Fitting a nanobody to a bacterial glyoxalase family protein

The chemical problem at this site is that aromatic and aliphatic side chains sit among polar groups, on a surface built from strands and loops. A binder has to cover the greasy parts while compensating any polar atoms it takes away from water. The target is a bacterial glyoxalase/bleomycin resistance protein/dioxygenase, and the binder is a 117-residue nanobody. All structures and outcomes here are computed predictions, with no lab measurement behind them.

Target sequence: MELGAFSVSLSVSNIEKSKVFYQKLGFEIVGGDQSQNWLILRNGDHSIGLFQGMFEGNIMTFNPGWSSKCQPLESYTDVRELLKEFEAQGVNIIQESISGESGPSSFSIKDPDGNSILIDQHV

Starting nanobody: QLQLVESGGGLVQAGGSMRLSCAASGSGGFYMMGWHRQAPGKQRELVAAIFSLTTFYDDSVKGRFTISRDNTKNTVYLQMNSLKVEDTAVYYCARDVLGEDGGRHYWGQGTQVTVSS

Predicted structure:
């Protein structure tokens, strides 16, 4: 069972201030649009998303089928397989958007402490 | 090669409803998808966005507009209800793609929405 690329989607109050902060830590902008209140930053294989005003709390995000640089993997565990396995293990699914038998789909869960986890497949 | 095609714009009376569609022709893998609008003499502004399981709406349209998507048709929708004259604008769909070479932001051609009193 492989979850794919990992990142943290951070809820921020001032994206410019947060951008400057993470750039001091050696992160570089690799995606997003600051005028639309979101940015994706990367330092090596470590990715952080900055999102202003779009959700509350931070989200641990996994992308089945992507490498740390958003490149499709030849072999991966599909999000639908992950959903079935997690349900079989007794994990409660909070929200889901599953489309078709293959392709992009997502679901979310919470750990026992209420920390948000998003399984977000883009391939 | 990626093209975004909006449809569904036109003339509508205040209080009416309209649905905009944005279909992508080409490979998908979109990270953030949204609708923007530009009224005459104003800067383009974000109206609504959809990101995975999250939606965002500008305060001026909350409760009246709904963004949605159909990944099997590679299409994003904007349902606009209780339309007001101030909603008159050119509406653009936008999509973002992430990849090894960084992100790319794509715009549609725009569709005119005119709300008459």
């Amino acid at each position: 069972m492989e979850l794919g690329a990992f990142s943290v989607s951070l809820s921020v109050s001032n994206i410019e201030k947060s951008k400057v902060f993470y750039q001091k830590l050696g992160f570089e902008i690799v995606g997003g649009d600051q005028s639309q209140n979101w940015l994706i930053l990367r330092n090596g294989d470590h990715s952080i998303g900055l999102f202003q005003g779009m959700f509350e709390g931070n989200i641990m995000t996994f992308n089945p089928g992507w490498s740390s640089k958003c490149q499709p993997l030849e072999s991966y565990t599909d999000v639908r397989e992950l959903l079935k396995e997690f349900e079989a293990q007794g994990v409660n699914i909070i929200q889901e958007s599953i489309s078709g038998e293959s392709g992009p789909s997502s679901f979310s869960i919470k750990d026992p402490d209420g920390n948000s986890i998003l399984i977000d497949q883009h391939v | 090669q990626l093209q975004l095609v909006e449809s569904g714009g036109g003339l509508v009376q205040a209080g009416g409803s309209m649905r905009l569609s944005c279909a992508a022709s080409g490979s998908g893998g979109f990270y953030m998808m949204g609708w923007h609008r530009q009224a005459p003499g104003k800067q383009r502004e974000l109206v609504a966005a959809i990101f995975s399981l999250t939606t965002f709406y500008d305060d001026s349209v909350k409760g009246r507009f709904t963004i949605s998507r159909d990944n099997t048709k590679n299409t994003v929708y904007l349902q606009m209800n209780s339309l007001k004259v101030e909603d008159t604008a050119v509406y653009y769909c936008a999509r973002d793609v992430l990849g090894e070479d960084g992100g790319r932001h794509y715009w549609g051609q725009g569709t005119q929405v005119t709300v008459s009193s």

Numbering runs sequentially along each chain and follows no antibody scheme. Each mutant carries one swap in the binder and is compared with the incumbent, meaning the best design so far.

The first mutant is Y31S in CDR1, where the tyrosine lies against the target's W38, I40, W66 and H122. Our model estimates that the swap diminishes binding. Serine only grazes H122, and although the binder's F30 settles against target W66 and H122, backbone hydrogen bonds to target H122 and K69 disappear. A small hydroxyl side chain probably cannot replace a ring spanning this largely hydrophobic patch.

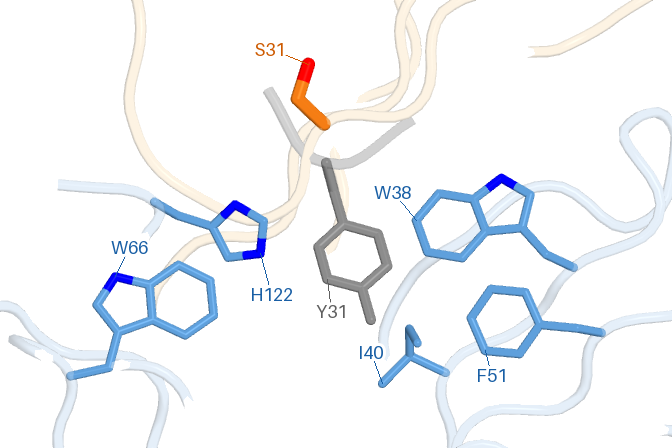
Y31S beside target W38, I40, W66 and H122, with the old side chain gray, the new one orange and target residues blue. Each close-up shows one of several predicted models, with close polar atoms joined by dashes; only those that persist from model to model count as bonds in the text.

T54I changes a CDR2 threonine that rests on the target's M54. Once it is introduced, the predicted interaction strengthens, and this mutant becomes the incumbent. Isoleucine contacts target F55 instead, while the neighbouring binder L53 adds target E96. Trading a hydroxyl for more hydrocarbon plausibly suits a surface made of methionine and phenylalanine.

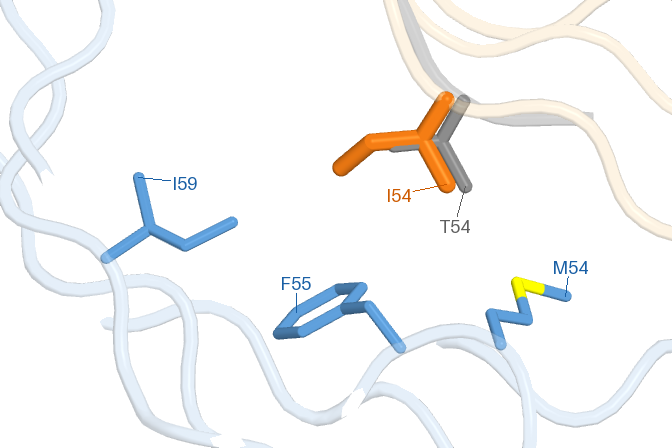
T54I with target M54, F55 and I59.

S52M replaces a CDR2 serine that hydrogen bonds to the target's S106 and D120 and sits against L118. With this swap, predicted affinity falls sharply. The mutant cannot be placed on the target reliably, so there are no new contacts to interpret. Methionine lacks the hydroxyl that made those bonds, and it is probably also too long for the space.

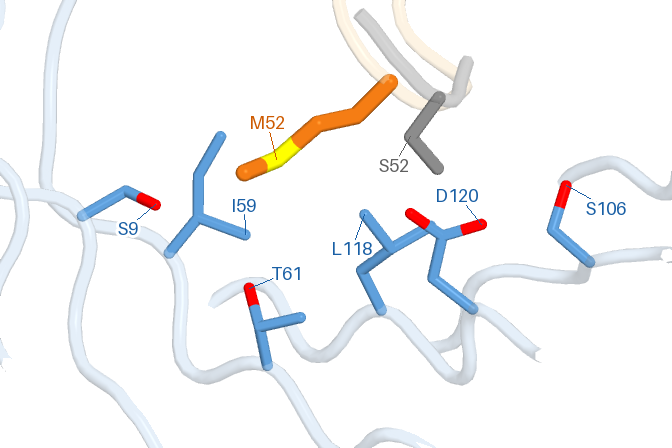
S52M among target residues including S106, L118 and D120.

In CDR3, L98W enlarges a leucine that touches the target's G31, I40, W66 and C70. The computed outcome is a strongly destabilized complex. Tryptophan retains only I40 from that set, and the binder's M32 loses target F51. New hydrogen bonds appear elsewhere, but the likely story is that the indole does not fit where leucine did and shifts the surrounding interface.

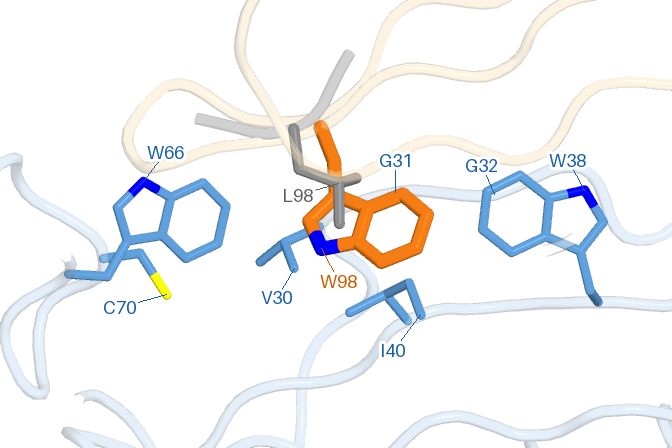
L98W with target G31, I40, W66 and C70.

E100Y alters a CDR3 glutamate that contacts the target's K69 and Q71 and shares a backbone hydrogen bond with K69. The predicted binding call is much weaker than the incumbent. Tyrosine keeps Q71 but gives up K69 entirely, and the binder's framework loses its links to target S99 and P104. A bulky ring may sit badly in this loop, though this mutant alone cannot separate shape from loss of charge.

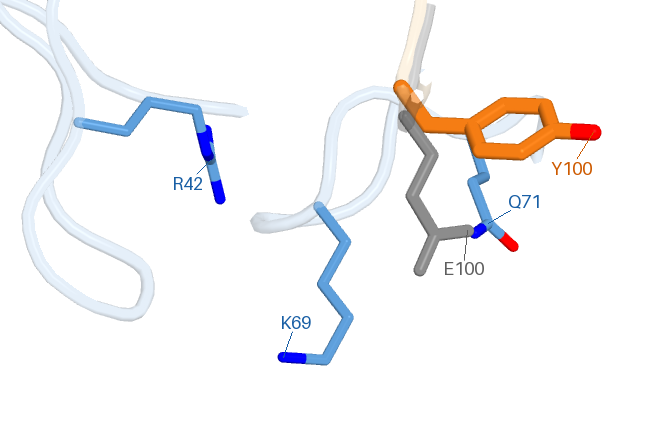
E100Y near target R42, K69 and Q71.

L53S shortens a CDR2 leucine lying across the target's Q95, E96, S97, S106, F107, S108 and L118. This variant is predicted to lose a great deal of affinity. Serine reaches only Q95, where it also makes a backbone hydrogen bond. Many of these target residues are polar, but their carbon atoms still offer a packing surface, and the new bond apparently cannot pay for uncovering it.

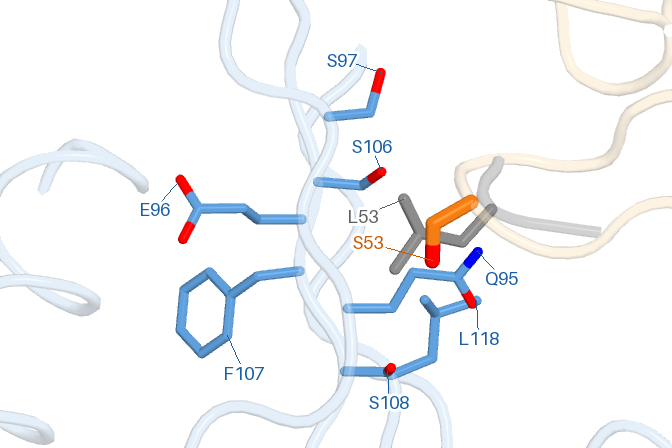
L53S with target Q95, S97, S106, F107 and L118.

F56Y adds a hydroxyl to a CDR2 phenylalanine that leans on the target's M54. Our model estimates that binding hardly changes, so phenylalanine stays. Tyrosine holds on to M54 and also reaches target G53, while the binder's T72 slips off target S99. The ring common to both residues probably does the useful work.

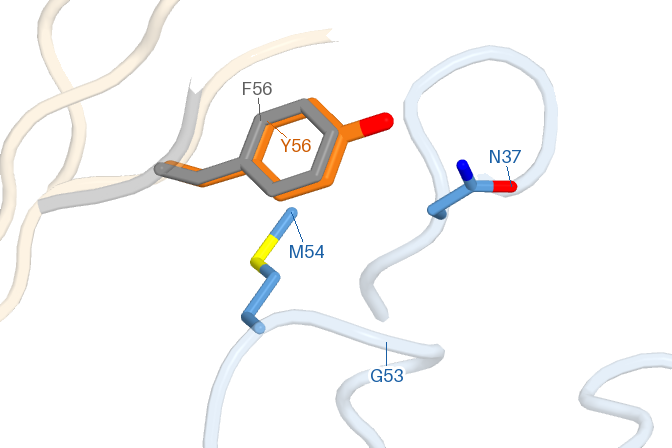
F56Y beside target N37, G53 and M54.

G29Y puts a large side chain on a CDR1 glycine that only brushes the target's H122. Once it is introduced, the modelled interaction persists essentially unaltered, and the swap is not kept. Tyrosine spreads over target W66, P72, H122 and V123, while the binder's E100 stops packing against target K69. The added contact may be offset by the cost of seating the ring, a reminder that a larger interface need not be a better one.

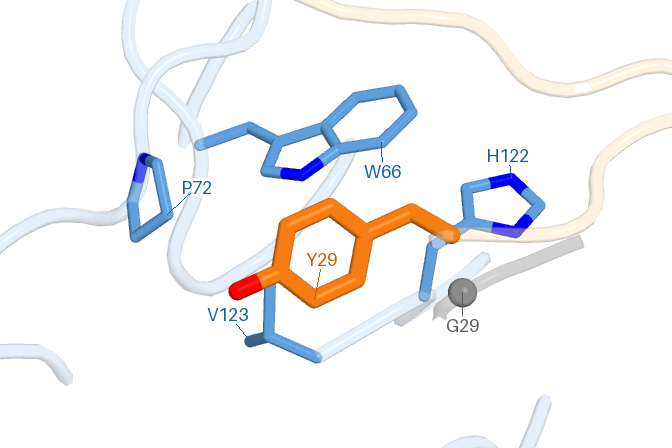
G29Y with target W66, P72, H122 and V123.

L98V trims the CDR3 leucine that meets the target's G31, I40, W66 and C70. With valine there, predicted affinity falls. The side chain contacts target W38 in place of those partners, the binder's G103 loses its backbone bond to target V30, and binder D96 comes close to the like charge of target D33. Valine is shorter and branches nearer the backbone, so the loop probably rearranges around it.

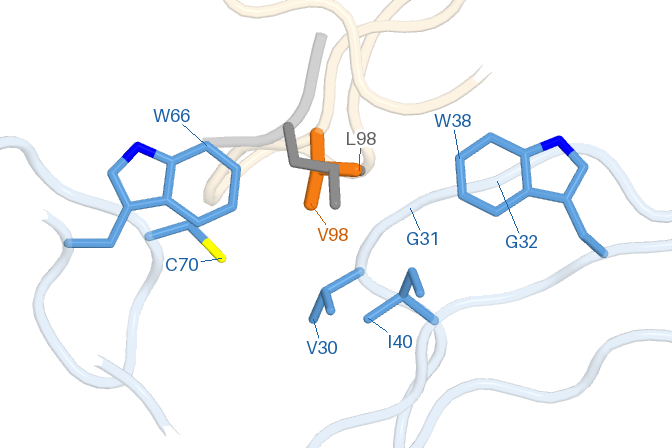
L98V among target V30, W38, I40, W66 and C70.

T55P changes a CDR2 threonine that has only glancing contact with the target's M54. The computed outcome is a more stable complex, and the swap joins T54I in the incumbent. Proline is just as peripheral, but the binder's F51 now reaches target S9 and L118, while binder Y31 loses a contact with the target's own F51. Proline restricts the backbone, so it may hold CDR2 in a shape that presents its neighbours better.

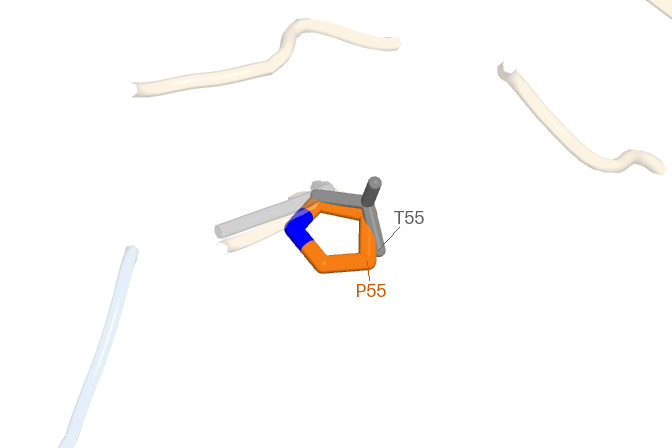
T55P, with no target residue near enough to be drawn.

G102I replaces a CDR3 glycine that just skims the target's V30. The predicted binding call is far weaker than the incumbent. Isoleucine does settle against V30, but the binder's Y31 loses target W66 and H122, and binder L98 loses target I40. A branched residue here seems to buy a local contact by disturbing more valuable packing nearby.

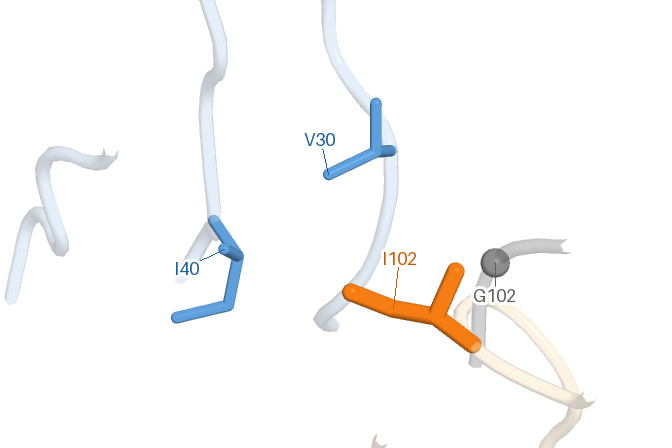
G102I next to target V30 and I40.

R104K exchanges one positive residue for another at a CDR3 position with no consistent target contact. This variant is expected to keep about the same affinity, and arginine stays. Lysine finds no lasting partner either, although the binder's H36 gains a hydrogen bond to target Q36. That seems reasonable for a swap that conserves charge outside the contact surface.

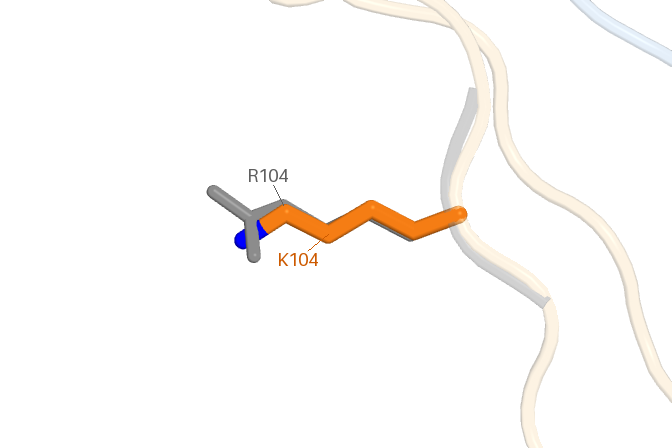
R104K, with no target residue close enough to show.

L98S puts a small polar residue in place of the leucine touching the target's G31, I40, W66 and C70. Our model estimates that it greatly diminishes binding. Serine keeps only W66, and the binder's E100 comes away from target Q71. Taken with tryptophan and valine, this suggests that the patch needs both the hydrophobicity of leucine and its particular length and shape.

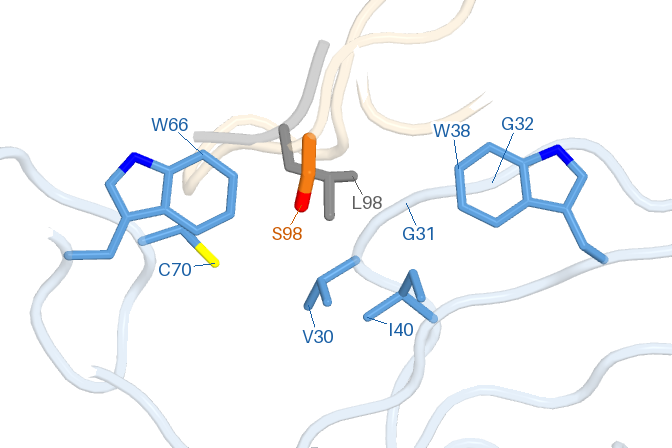
L98S with target G31, I40, W66 and C70.

D96E lengthens a CDR3 aspartate that sits against the target's W38. Once it is introduced, the predicted interaction weakens. Glutamate keeps W38, adds target G31 and G32, and hydrogen bonds to the G32 backbone, so the contacts do not explain the result. One possibility is the cost of confining a more flexible charged group.

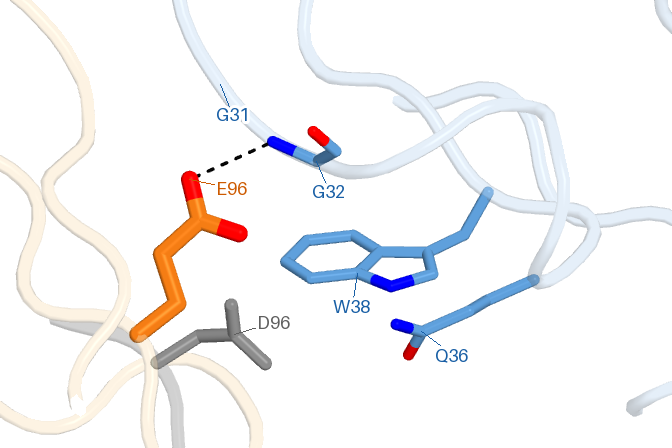
D96E beside target G31, G32, Q36 and W38.

E100N makes a shorter, neutral residue of the CDR3 glutamate, which in the present incumbent contacts only the target's Q71. With this swap, modelled affinity falls. Asparagine still touches Q71, and the binder's H36 gains a hydrogen bond to target Q36. Nothing in those contacts accounts for the loss.

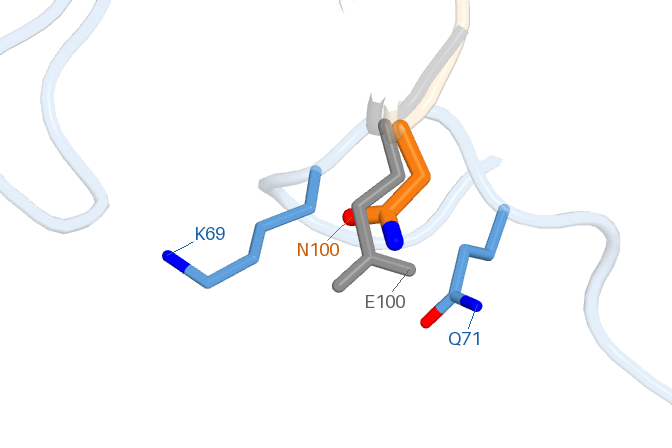
E100N near target K69 and Q71.

M33S changes a CDR1 methionine that makes no sustained contact with the target. The computed outcome is a stabilized complex, so it is carried forward with T54I and T55P. Serine has no regular target partner either, but the binder's H105 now rests against target G32. The effect is presumably indirect, perhaps because a smaller residue gives CDR3 room to settle.

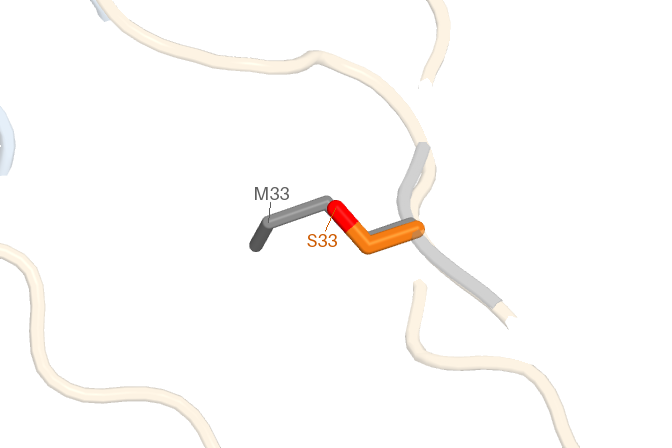
M33S, with no target residue within drawing range.

E100A cuts the glutamate that touches the target's Q71 back to a methyl group. The predicted binding call is about level with the incumbent, which keeps its glutamate. Alanine preserves the Q71 contact, so the negative charge looks dispensable, at least in this background. Tyrosine and asparagine, tried on earlier incumbents, may have suffered from their own shapes or backbone preferences.

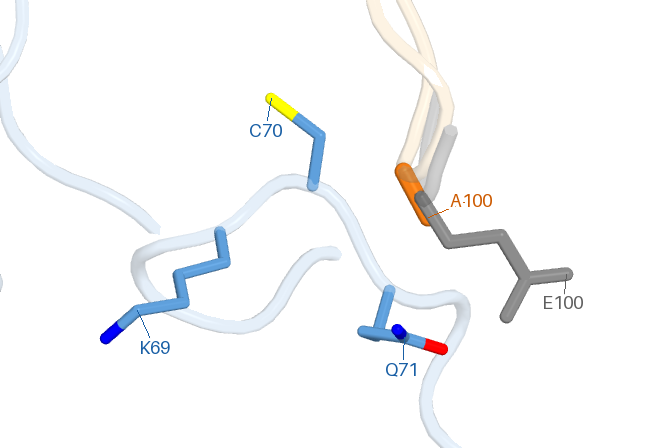
E100A with target K69, C70 and Q71.

M32I replaces a CDR1 methionine nestled against the target's W38, F51 and M54. This variant is predicted to lose affinity. Isoleucine has the same partners, while the binder's L53 loses target L118 and contacts appear at target Q36 and W38. The contacts give only a partial explanation, but a flexible, unbranched chain may fit among these residues with less disturbance to CDR2.

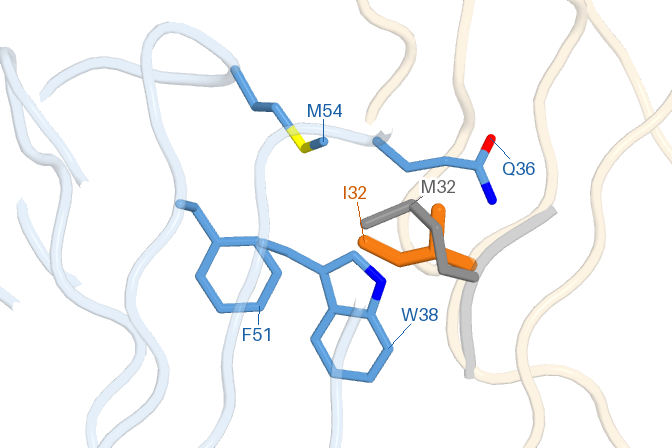
M32I among target Q36, W38, F51 and M54.

G103F adds a ring to the CDR3 glycine whose backbone hydrogen bonds to that of the target's V30. With phenylalanine there, predicted affinity falls steeply. The ring contacts target V30, G31 and I40, but the backbone bond is gone, binder L98 loses target I40, and binder H105 loses both its hydrogen bond and its packing with target G32. Glycine probably allows a close approach that the ring obstructs.

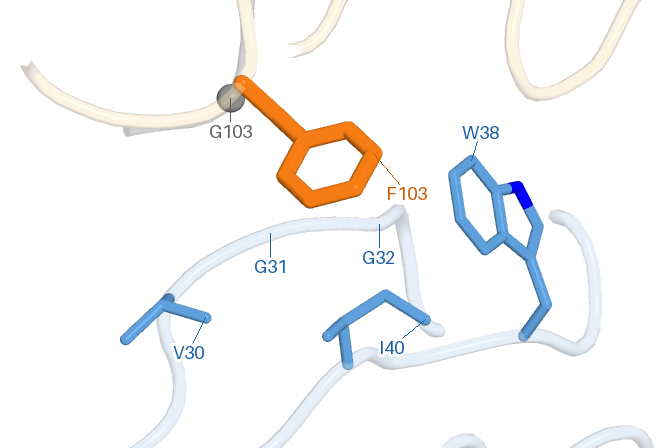
G103F with target V30, G31, G32, W38 and I40.

The best design of the series carries M33S, T54I and T55P. It is predicted to bind far better than the starting nanobody, and its interface is modelled with confidence.

Final nanobody: QLQLVESGGGLVQAGGSMRLSCAASGSGGFYMSGWHRQAPGKQRELVAAIFSLIPFYDDSVKGRFTISRDNTKNTVYLQMNSLKVEDTAVYYCARDVLGEDGGRHYWGQGTQVTVSS

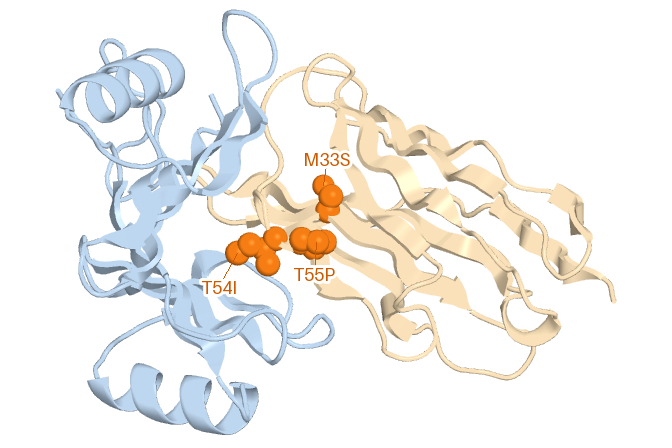
The whole final complex, with the target pale blue, the binder pale orange and side chains that differ from the start as orange spheres.

For this target, the predictions favor hydrophobic side chains of closely matched shape. On the binder, that means an aromatic Y31 and a leucine at 98 around target I40 and W66, a flexible M32 against target W38, F51 and M54, and L53 across the strands bearing target Q95 and F107. Binder I54 suits target F55, and either phenylalanine or tyrosine serves at binder position 56. Among the binder's polar residues, they favor a small S52 bonding to target S106 and D120, and aspartate over glutamate at 96.

They also favor binder residues that seem to support loop shape: serine at 33, proline at 55, and glycines at 102 and 103, where CDR3 passes target V30. There is some freedom for tyrosine at 29, lysine at 104 and alanine at 100, though tyrosine and asparagine at 100 fare worse. The things to avoid are bulk at 52, 102 or 103, serine in place of the main packing residues, resizing L98, and accepting a new contact at the expense of the packing and backbone bonds around it.